Mutating an antibody Fv against an actinomycete sensory transduction regulator

An arginine on a helix, a turn away from a glutamate of opposite charge, is the most distinctive residue of this binding site. The target was a bacterial sensory transduction regulator family protein from Actinomycetes, and the binder was an antibody Fv of 232 residues.

Target sequence: MRVEAFVCRKPDENHEGVYRFLLNRNRRLYGVAYTLDNVGDIYLVGRMSLASVDAEEIDRVLGQVLEAVDSDFNTLLELGFRSSIQKSGNGGCRAVNR

Starting design: VH: QVQLQQSGPELVRPGVSVKISCKGSGHTSTFKSIHWVRQSHVKSLEWIGVIWRNVDYKNYNQRFKGKATMTVDKSSSTAYLELARLTSEDSAIYYCSRLGAYPPGDSNYWGQGTTLTVSS VL: DIMLTQSPLSLPVSLGDQASISCRSSQGLLNSNGINLLEWYLQKPGQSPKLLIYKASNRASGVPDRFSGSGSGTDFILKISRVEAEDLGVYYCFQVLRYPYTFGGGTKLEIK

Here is the predicted structure of the unmutated complex.
């Protein structure tokens, strides 16, 4: 079973700074990791064994994803979306759904 | 109001280490990231790196890797720059700065600078 | 690393003159959205640098409209339409496209 959560669109600038941050964060995440899709959008992806997955494990993984995004949101904005932060809010980042 | 207060001037001998502090106060006491910049007569302004308070993340300019160590004390809202194995080439003014404060373009919170003199 | 080259290194002027300062980047400074991530700072004697211009052409809060920035890609200009005594000091361009952030070498604006 695979859990995927959209975090941000592709960064506007400072790509190396953003990707270095994501890789550093992955060292402290359990069962999920930041990844890029084919167009460079940022996701949190988790994998669970179908033989051992239950509702509590799914809720734990989703809770971890939401906490990671909430913790990292403003850092991602300053690193890769500095030019876009004005008045319209979150730039290219979104809250996790699922 | 002055938002970033740095430690005072340092006069040291070659080969020692020094630790410069940068404390946020008022609005900046909850800073998320602090940048370090040095100003020398030879190379003018150079970006040393950035350290984050709320996440465990640092990014060093490669030229200062091994020379500079950035740390943060969350409890006192203080950032530190440690410079090791000092030589006369390290003599400079060292600034901390809130580059990228919200909103972008309003970010002009620089410390007053810390003068480091490494005498022979 | 992105290198920024300023010219001239020193710019002597009379009060009331127009002044122009050039910054050339070794690489284009446009981000994915076509925004130039180039800033201008003024450092007055004995002071820390202060932001004047961001995104190549936007004045920071409190900066007089006699300051204007222009240019795109690799070539940028800061203009001061009528130099006043408070404008004297060293001007730096600065790129924030990507780490490591880099400064130009500076241009000293001084009285003839």
């Amino acid at each position: 079973m695979r859990v995927e959560a959209f975090v941000c669109r592709k960064p506007d600038e400072n790509h190396e700074g953003v990707y270095r941050f994501l890789l550093n964060r992955n060292r402290r995440l359990y069962g999920v990791a930041y990844t890029l899709d084919n167009v460079g959008d940022i996701y949190l992806v988790g994998r669970m064994s179908l033989a051992s997955v239950d509702a509590e494990e799914i809720d734990r993984v989703l809770g971890q994803v939401l906490e990671a995004v909430d913790s990292d949101f403003n850092t991602l904005l300053e690193l890769g979306f500095r030019s876009s932060i004005q008045k319209s809010g979150n730039g290219g980042c979104r809250a996790v759904n699922r | 109001q002055v938002q970033l207060q740095q430690s005072g001037p340092e006069l040291v001998r070659p080969g020692v280490s020094v630790k410069i502090s940068c404390k946020g106060s008022g609005h900046t006491s909850t800073f998320k990231s602090i940048h370090w910049v040095r100003q020398s007569h030879v190379k003018s302004l150079e970006w040393i790196g950035v350290i984050w308070r709320n996440v465990d993340y640092k990014n060093y300019n490669q030229r200062f890797k091994g020379k500079a160590t950035m740390t943060v004390d969350k409890s006192s809202s203080t950032a530190y720059l440690e410079l090791a194995r000092l030589t006369s080439e390290d003599s400079a003014i060292y600034y901390c700065s809130r580059l990228g404060a919200y909103p972008p373009g309003d970010s002009n919170y620089w410390g007053q600078g810390t003068t480091l003199t490494v005498s022979s | 690393d992105i290198m920024l080259t300023q010219s001239p290194l020193s710019l002597p002027v009379s009060l009331g003159d127009q002044a122009s300062i050039s910054c050339r980047s070794s690489q284009g400074l446009l981000n994915s959205n076509g925004i130039n991530l180039l800033e201008w700072y003024l450092q007055k004697p004995g002071q820390s640098p202060k932001l004047l211009i961001y995104k190549a052409s936007n004045r920071a809060s409190g900066v007089p409209d006699r300051f204007s920035g222009s240019g795109s890609g690799t070539d940028f200009i800061l203009k001061i339409s009528r130099v006043e005594a408070e404008d004297l000091g060293v001007y730096y361009c600065f790129q924030v496209l990507r780490y490591p952030y880099t400064f130009g070498g500076g241009t000293k604006l001084e009285i003839k």

All structures and binding effects here were computed, not measured, and only experiments could confirm them. Numbering runs sequentially along each chain rather than following an antibody scheme. Binder residues are marked VH or VL, and unmarked residues belong to the target.

At the start, VH lay against the target's helices, where VH S33 and VH R98 met the glutamate, E78. VL E39 formed a salt bridge with the arginine, R82, while CDR-L1 and CDR-L3 hydrogen-bonded to the loop from D12 to N14. Each candidate was made from the best design so far, called the parent, and compared with it.

Candidate 1. VL N33->Y gave a poorer predicted binder than the starting design. In CDR-L1, the asparagine had hydrogen-bonded to target D12. The mutant could not be placed reliably on the target, so its contacts are unknown, but a bulky ring may be a poor substitute for a short amide beside this acidic loop residue. The mutation was dropped.

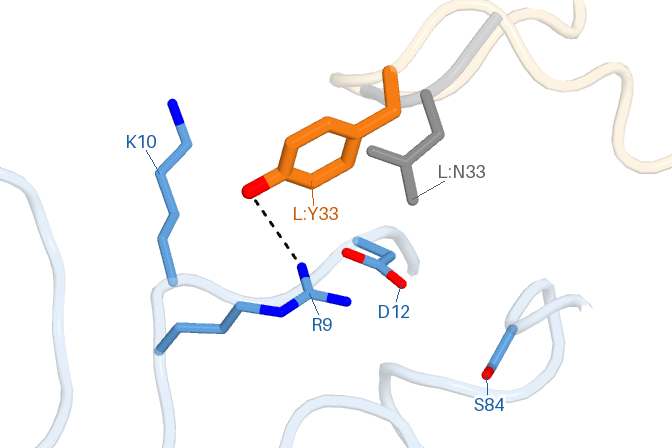
VL N33->Y, with the old side chain in gray, the new one in orange, and target R9, K10, D12 and S84 in blue. Here and below, any dashes link polar atoms that lie close in one sampled model; the text goes by what most predictions agree on, which may be fewer bonds.

Candidate 2. With VH S33->K, predicted affinity fell sharply. This CDR-H1 serine had formed a hydrogen bond to target E78, and a lysine might seem a natural partner for that carboxylate. No trustworthy binding geometry emerged, however. Where serine already reaches its partner, the much longer lysine may simply have no room, whatever its charge. The starting design remained the parent.

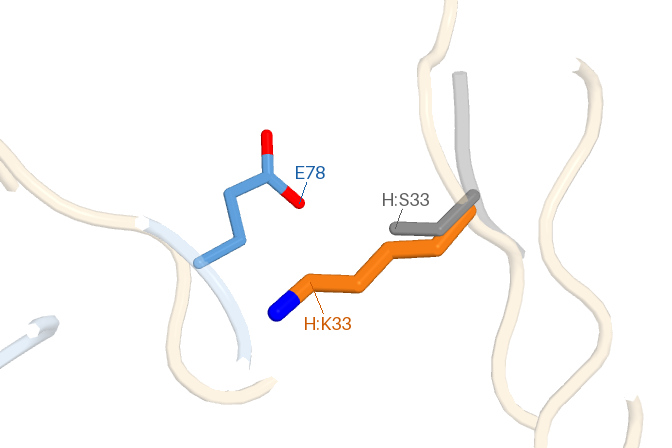
VH S33->K, overlaid on the parent's pose, beside target E78.

Candidate 3. VH W52->F made the modelled interaction stronger. In CDR-H2, the phenylalanine lay against target T75, E78 and L79, as the tryptophan had. Around it, VH K32 gained contact with N74 and VH V55 with T75, while VL I35 lost contact with S83. The smaller ring plausibly let the neighboring loops settle closer to the helix while still covering its nonpolar surface. This candidate became the parent.

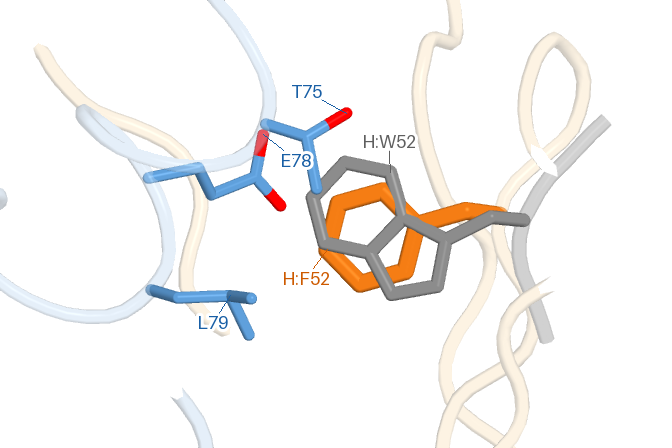
VH W52->F with target T75, E78 and L79.

Candidate 4. VH P103->Y raised predicted affinity. The CDR-H3 proline had only grazed target K87, whereas the tyrosine rested against I85, whose branched hydrocarbon suits an aromatic face. VH A101 also met I85, VH Y102 gained a hydrogen bond to R82, and the salt bridge from VH R98 to E78, seen in the starting design, reappeared. Replacing a rigid proline may have helped the whole loop adjust. The mutation was carried forward alongside VH W52->F.

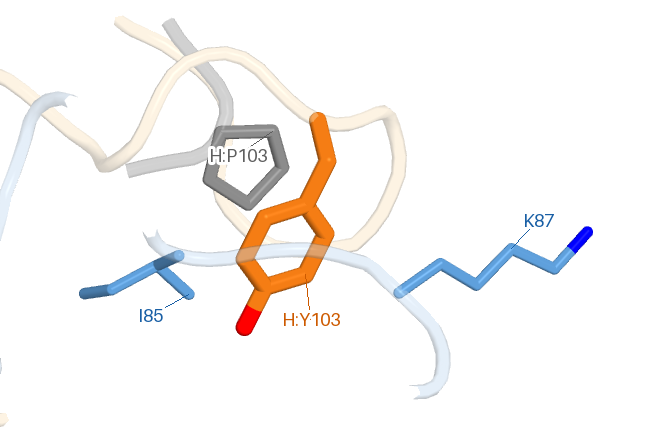
VH P103->Y with target I85 and K87.

Candidate 5. VH A101->L left predicted affinity about where it was. The leucine kept the alanine's contact with target I85 and extended from CDR-H3 to E78, while VH Y103 picked up C93. The position evidently had room for a larger side chain, but the extra contact brought no clear benefit, perhaps because a charged glutamate is an indifferent partner for leucine. The parent kept its alanine.

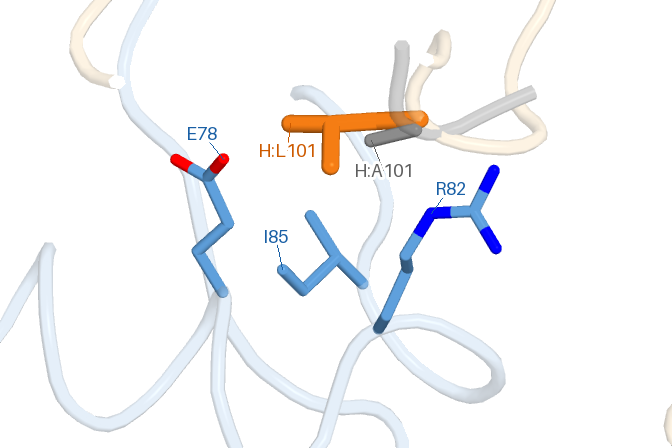
VH A101->L with target E78, R82 and I85.

Candidate 6. VH G100->D was disfavored by the calculation. The backbone of this CDR-H3 glycine had hydrogen-bonded to target R82, but the aspartate hardly met the arginine despite their opposite charges. The loop also lost the links from VH R98 to E78 and VH A101 to I85, along with the hydrogen bond from VH Y102 to R82. Glycine can adopt backbone angles that other residues resist, so the loop's shape probably depended on it. It was retained.

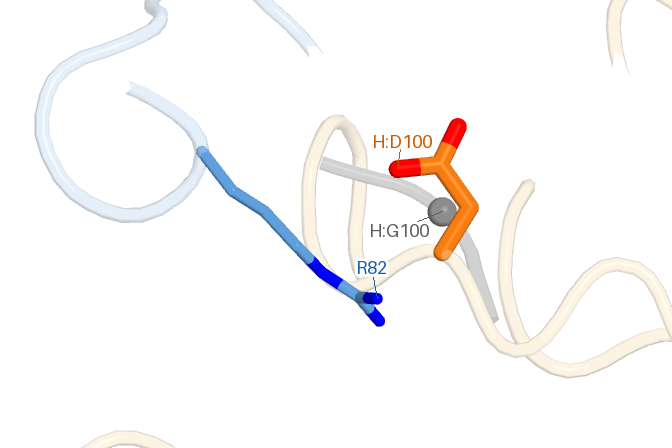
VH G100->D beside target R82.

Candidate 7. VH S33->A made the Fv less likely to bind, by the model, and was set aside. Without the hydroxyl, the hydrogen bond to target E78 gave way to a glancing contact. In CDR-H3, VH G100 and VH Y102 lost their hydrogen bonds to R82, and VH A101 left I85. Taken with the lysine result, this suggests that the position needs both small size and the ability to hydrogen-bond.

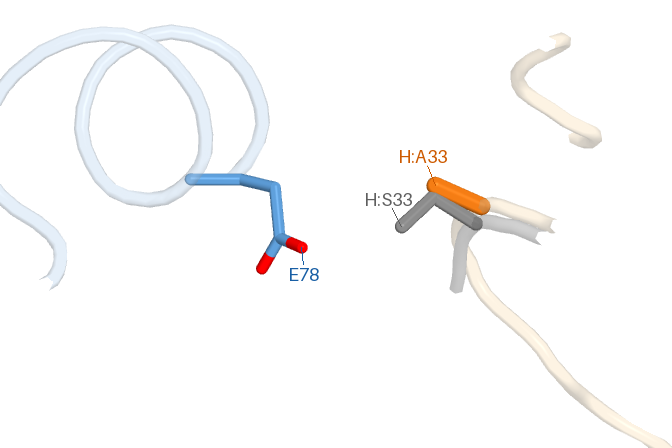
VH S33->A beside target E78.

Candidate 8. After VH V55->D, the modelled interaction was about as strong as before. The CDR-H2 valine had touched target F21 and T75. The aspartate stayed against T75 and added a hydrogen bond to it, but left F21 and sat near the similarly negative D72. VH D106 likewise came close to E78. Meanwhile, VH D56 lost its salt bridge to R28, and VH Y57 its hold on G17 and R20. The new bond may have offset these costs, and the parent was unchanged.

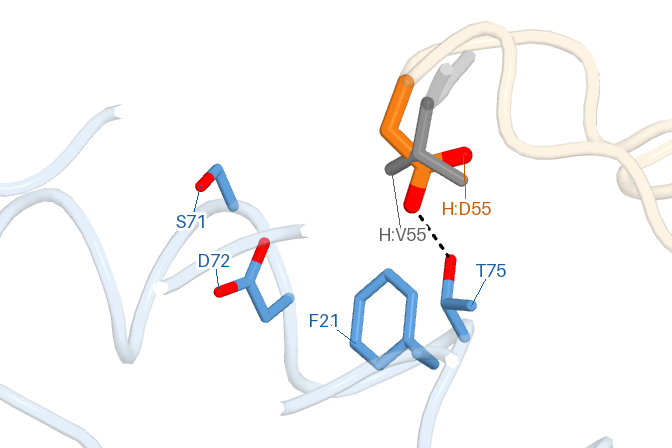
VH V55->D with target F21, S71, D72 and T75.

Candidate 9. VL Y101->W was neither favored nor disfavored by the calculation. The CDR-L3 tyrosine had made no consistent contact with the target, while the larger tryptophan reached R82. Aromatic rings often sit well against arginine, but R82 already had several partners and may have had little to gain from another. The mutation was not carried forward.

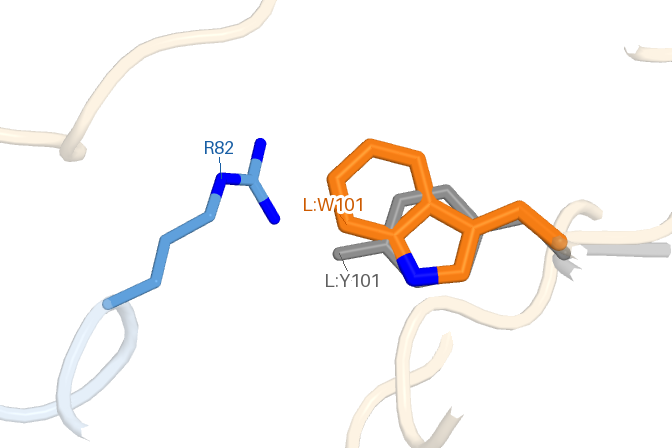
VL Y101->W beside target R82.

Candidate 10. VL K55->R lowered predicted affinity. Like the lysine in CDR-L2, the arginine lay against target S83 and hydrogen-bonded to its backbone. VL I35 even gained contact with S83, and VL V96 with R82. These contacts do not explain the decline, which shows that preserving a charge and a hydrogen bond does not guarantee an equivalent result. Lysine stayed.

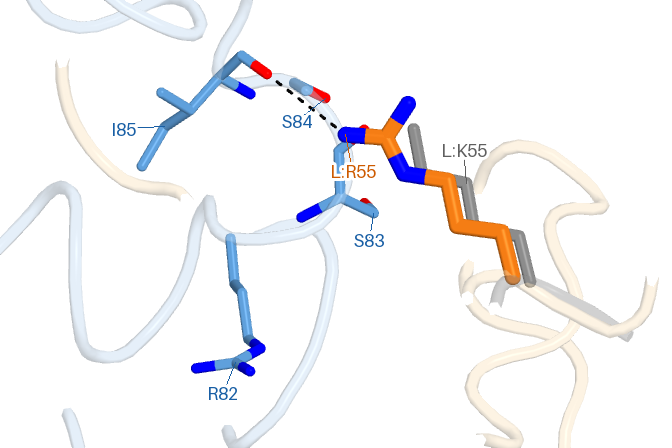
VL K55->R with target R82, S83, S84 and I85.

Candidate 11. With VL L37->G, the modelled interaction got weaker. The CDR-L1 leucine had leaned on target E13, whereas glycine made only marginal contact with S83. VL N31 gained packing against D12 and E13, and VL I35 against S83, but VL N33 lost its hydrogen bond to D12 and VH A101 lost I85. The leucine probably braced its own loop as well as covering part of E13. It remained in the parent.

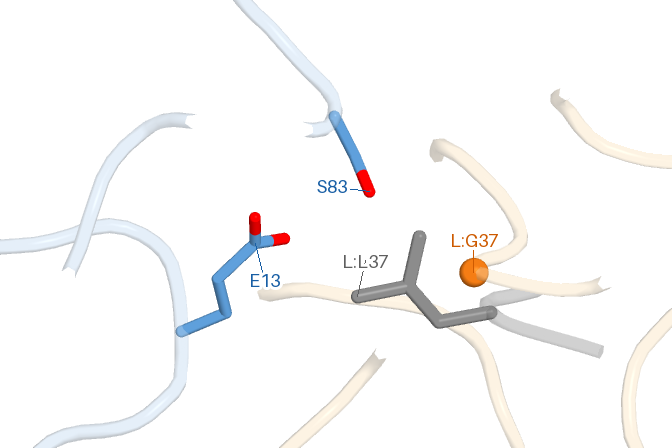
VL L37->G with target E13 and S83.

Candidate 12. VL L37->A also produced a poorer predicted binder and was discarded. Alanine merely brushed target E13 and S83. VL N31 and VL N33 came to rest against D12, and VL I35 against S83, but the hydrogen bonds from VL N31 to S83 and VL N33 to D12 disappeared, as did the contact of VH A101 with I85. Since alanine is less flexible than glycine, missing side-chain bulk is the likelier common cause.

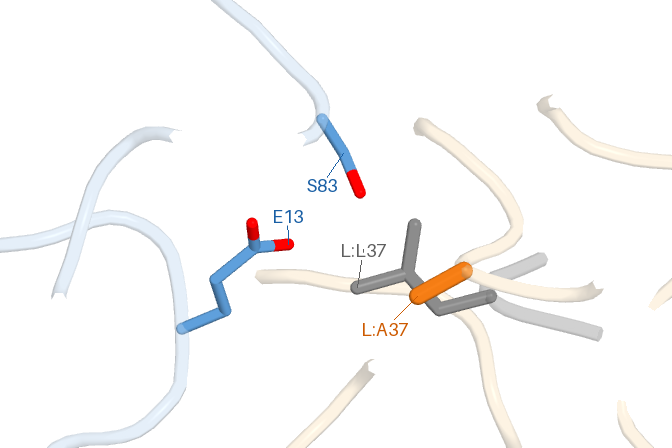
VL L37->A with target E13 and S83.

Candidate 13. VH Y103->F caused predicted affinity to fall. The phenylalanine kept the tyrosine's contact with target I85 and added Q86, so the contacts offer no clear reason. The missing hydroxyl had shown no hydrogen bond to the target, although a polar tip might suit a partly exposed ring in CDR-H3. Tyrosine was kept.

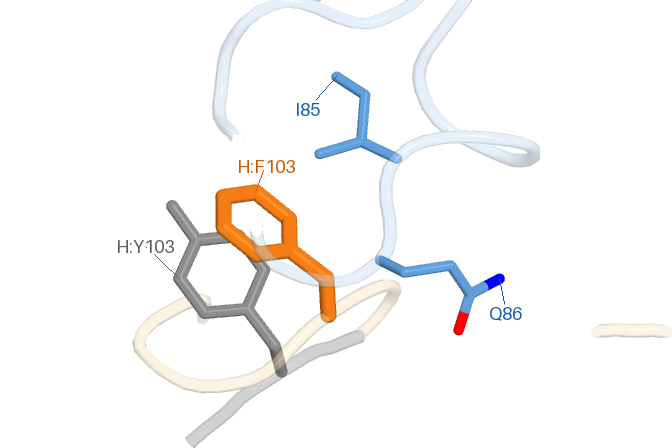
VH Y103->F with target I85 and Q86.

Candidate 14. VL Y99->F was about as likely to bind as the parent, by the model. Either ring in CDR-L3 nestled against target N14, G17 and L79. The hydrogen bond to N14 came from the binder's backbone and survived the swap. This hydroxyl therefore seemed dispensable, unlike that of VH Y103, but the parent stayed as it was.

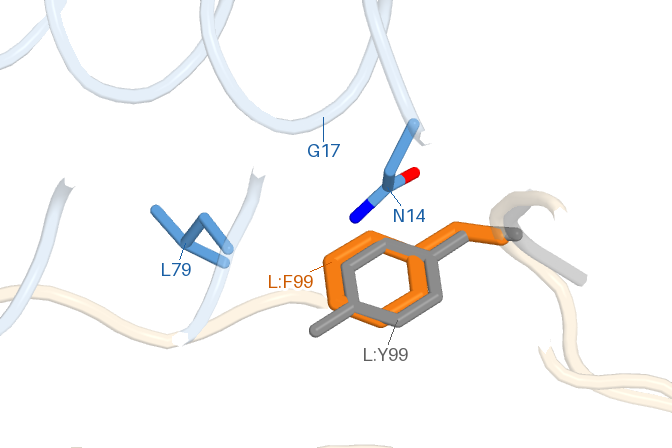
VL Y99->F with target N14, G17 and L79.

Candidate 15. VL K55->L weakened the modelled interaction. Leucine still touched target S83, but its side chain could not donate the lysine's hydrogen bond to that residue's backbone. A backbone hydrogen bond from VH D56 to N24 appeared, as did contacts of VL N31 with D12 and VL I35 with S83, without making up the difference. Because arginine kept the bond and also fared worse, lysine's particular shape may matter along with its polar tip. The mutation was dropped.

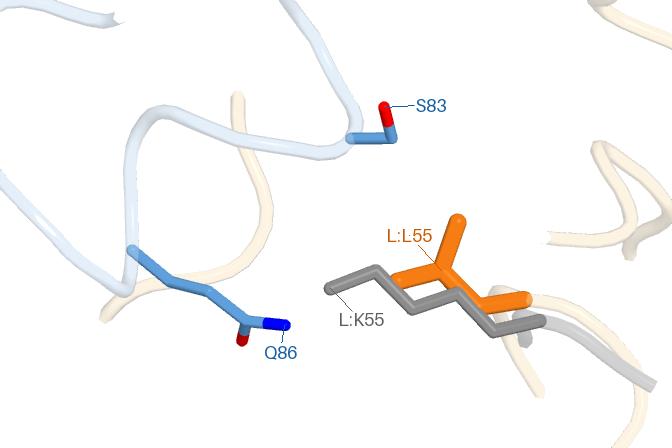
VL K55->L with target S83 and Q86.

Candidate 16. VH Y57->E made little difference to predicted affinity. The CDR-H2 tyrosine had spanned target R20, F21 and L79 and hydrogen-bonded to the backbone of G17. Glutamate retained only F21 from that set, but formed a hydrogen bond to N24. This mixed polar and nonpolar patch apparently accepted either arrangement. The parent kept its tyrosine.

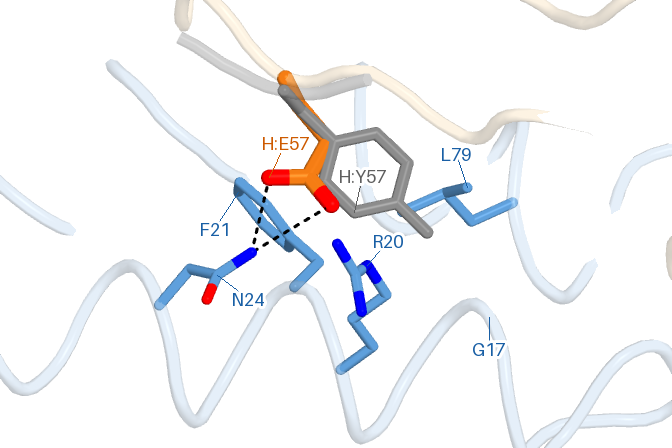
VH Y57->E with target G17, R20, F21, N24 and L79.

Candidate 17. VH F52->R was strongly disfavored by the calculation. The phenylalanine had covered target T75, E78 and L79, and the arginine mutant yielded no dependable model of the complex. Although E78 offered an opposite charge, a flexible, charged side chain probably could not replace the broad nonpolar face that both tryptophan and phenylalanine had supplied. Phenylalanine stayed.

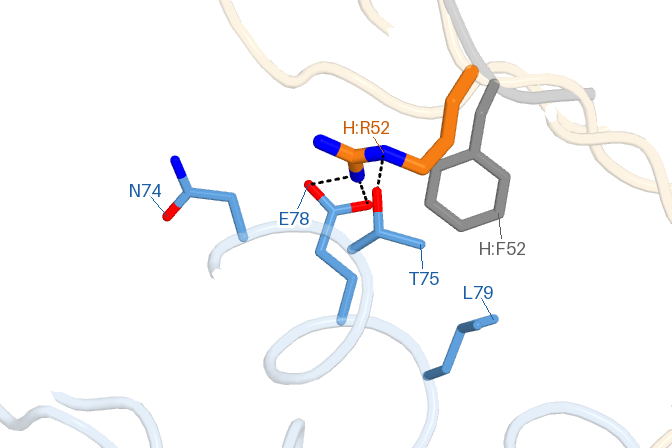
VH F52->R with target N74, T75, E78 and L79.

The best design overall was candidate 4, carrying VH W52->F + VH P103->Y. It was a far better predicted binder than the starting design, and its interface was modelled with confidence.

Final design: VH: QVQLQQSGPELVRPGVSVKISCKGSGHTSTFKSIHWVRQSHVKSLEWIGVIFRNVDYKNYNQRFKGKATMTVDKSSSTAYLELARLTSEDSAIYYCSRLGAYYPGDSNYWGQGTTLTVSS VL: DIMLTQSPLSLPVSLGDQASISCRSSQGLLNSNGINLLEWYLQKPGQSPKLLIYKASNRASGVPDRFSGSGSGTDFILKISRVEAEDLGVYYCFQVLRYPYTFGGGTKLEIK

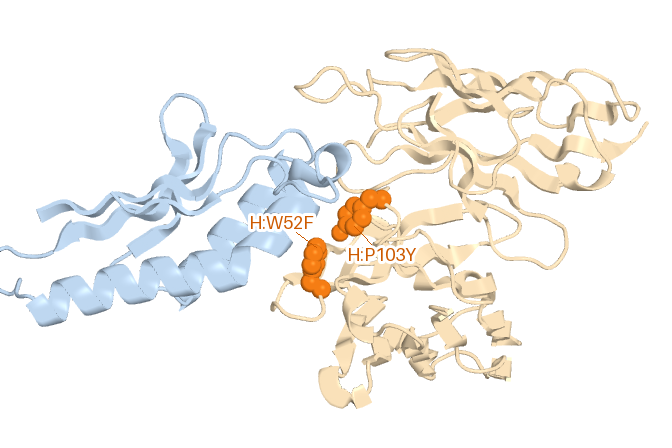
The whole final complex, with the target in pale blue, the binder in pale orange, and the side chains changed by VH W52->F + VH P103->Y as orange spheres.

Against this target, the predictions favor aromatic packing around a closely fitted polar center. At VH 52, phenylalanine is preferred to tryptophan against T75, E78 and L79. At VH 103, tyrosine is preferred to proline or phenylalanine near I85. E78 is served by the small hydroxyl side chain of VH S33 and the charge of VH R98, while R82 is held by VL E39, VH Y102 and the CDR-H3 backbone, with glycine favored at VH 100. The roles of VH R98, VH Y102 and VL E39 rest on modelled contacts alone, since none was mutated. Along D12, E13 and S83, the predictions favor a short amide at VL 33, leucine's bulk at VL 37 and lysine at VL 55.

VH 55, VH 57, VH 101, VL 99 and VL 101 each tolerated the substitution tried, without a predicted gain. The calculations argue against shrinking VL L37, putting a bulky ring at VL 33, removing the hydroxyl of VH S33 or VH Y103, and introducing a charge at VH 33, VH 52 or VH 100 merely because the target has an opposite charge nearby.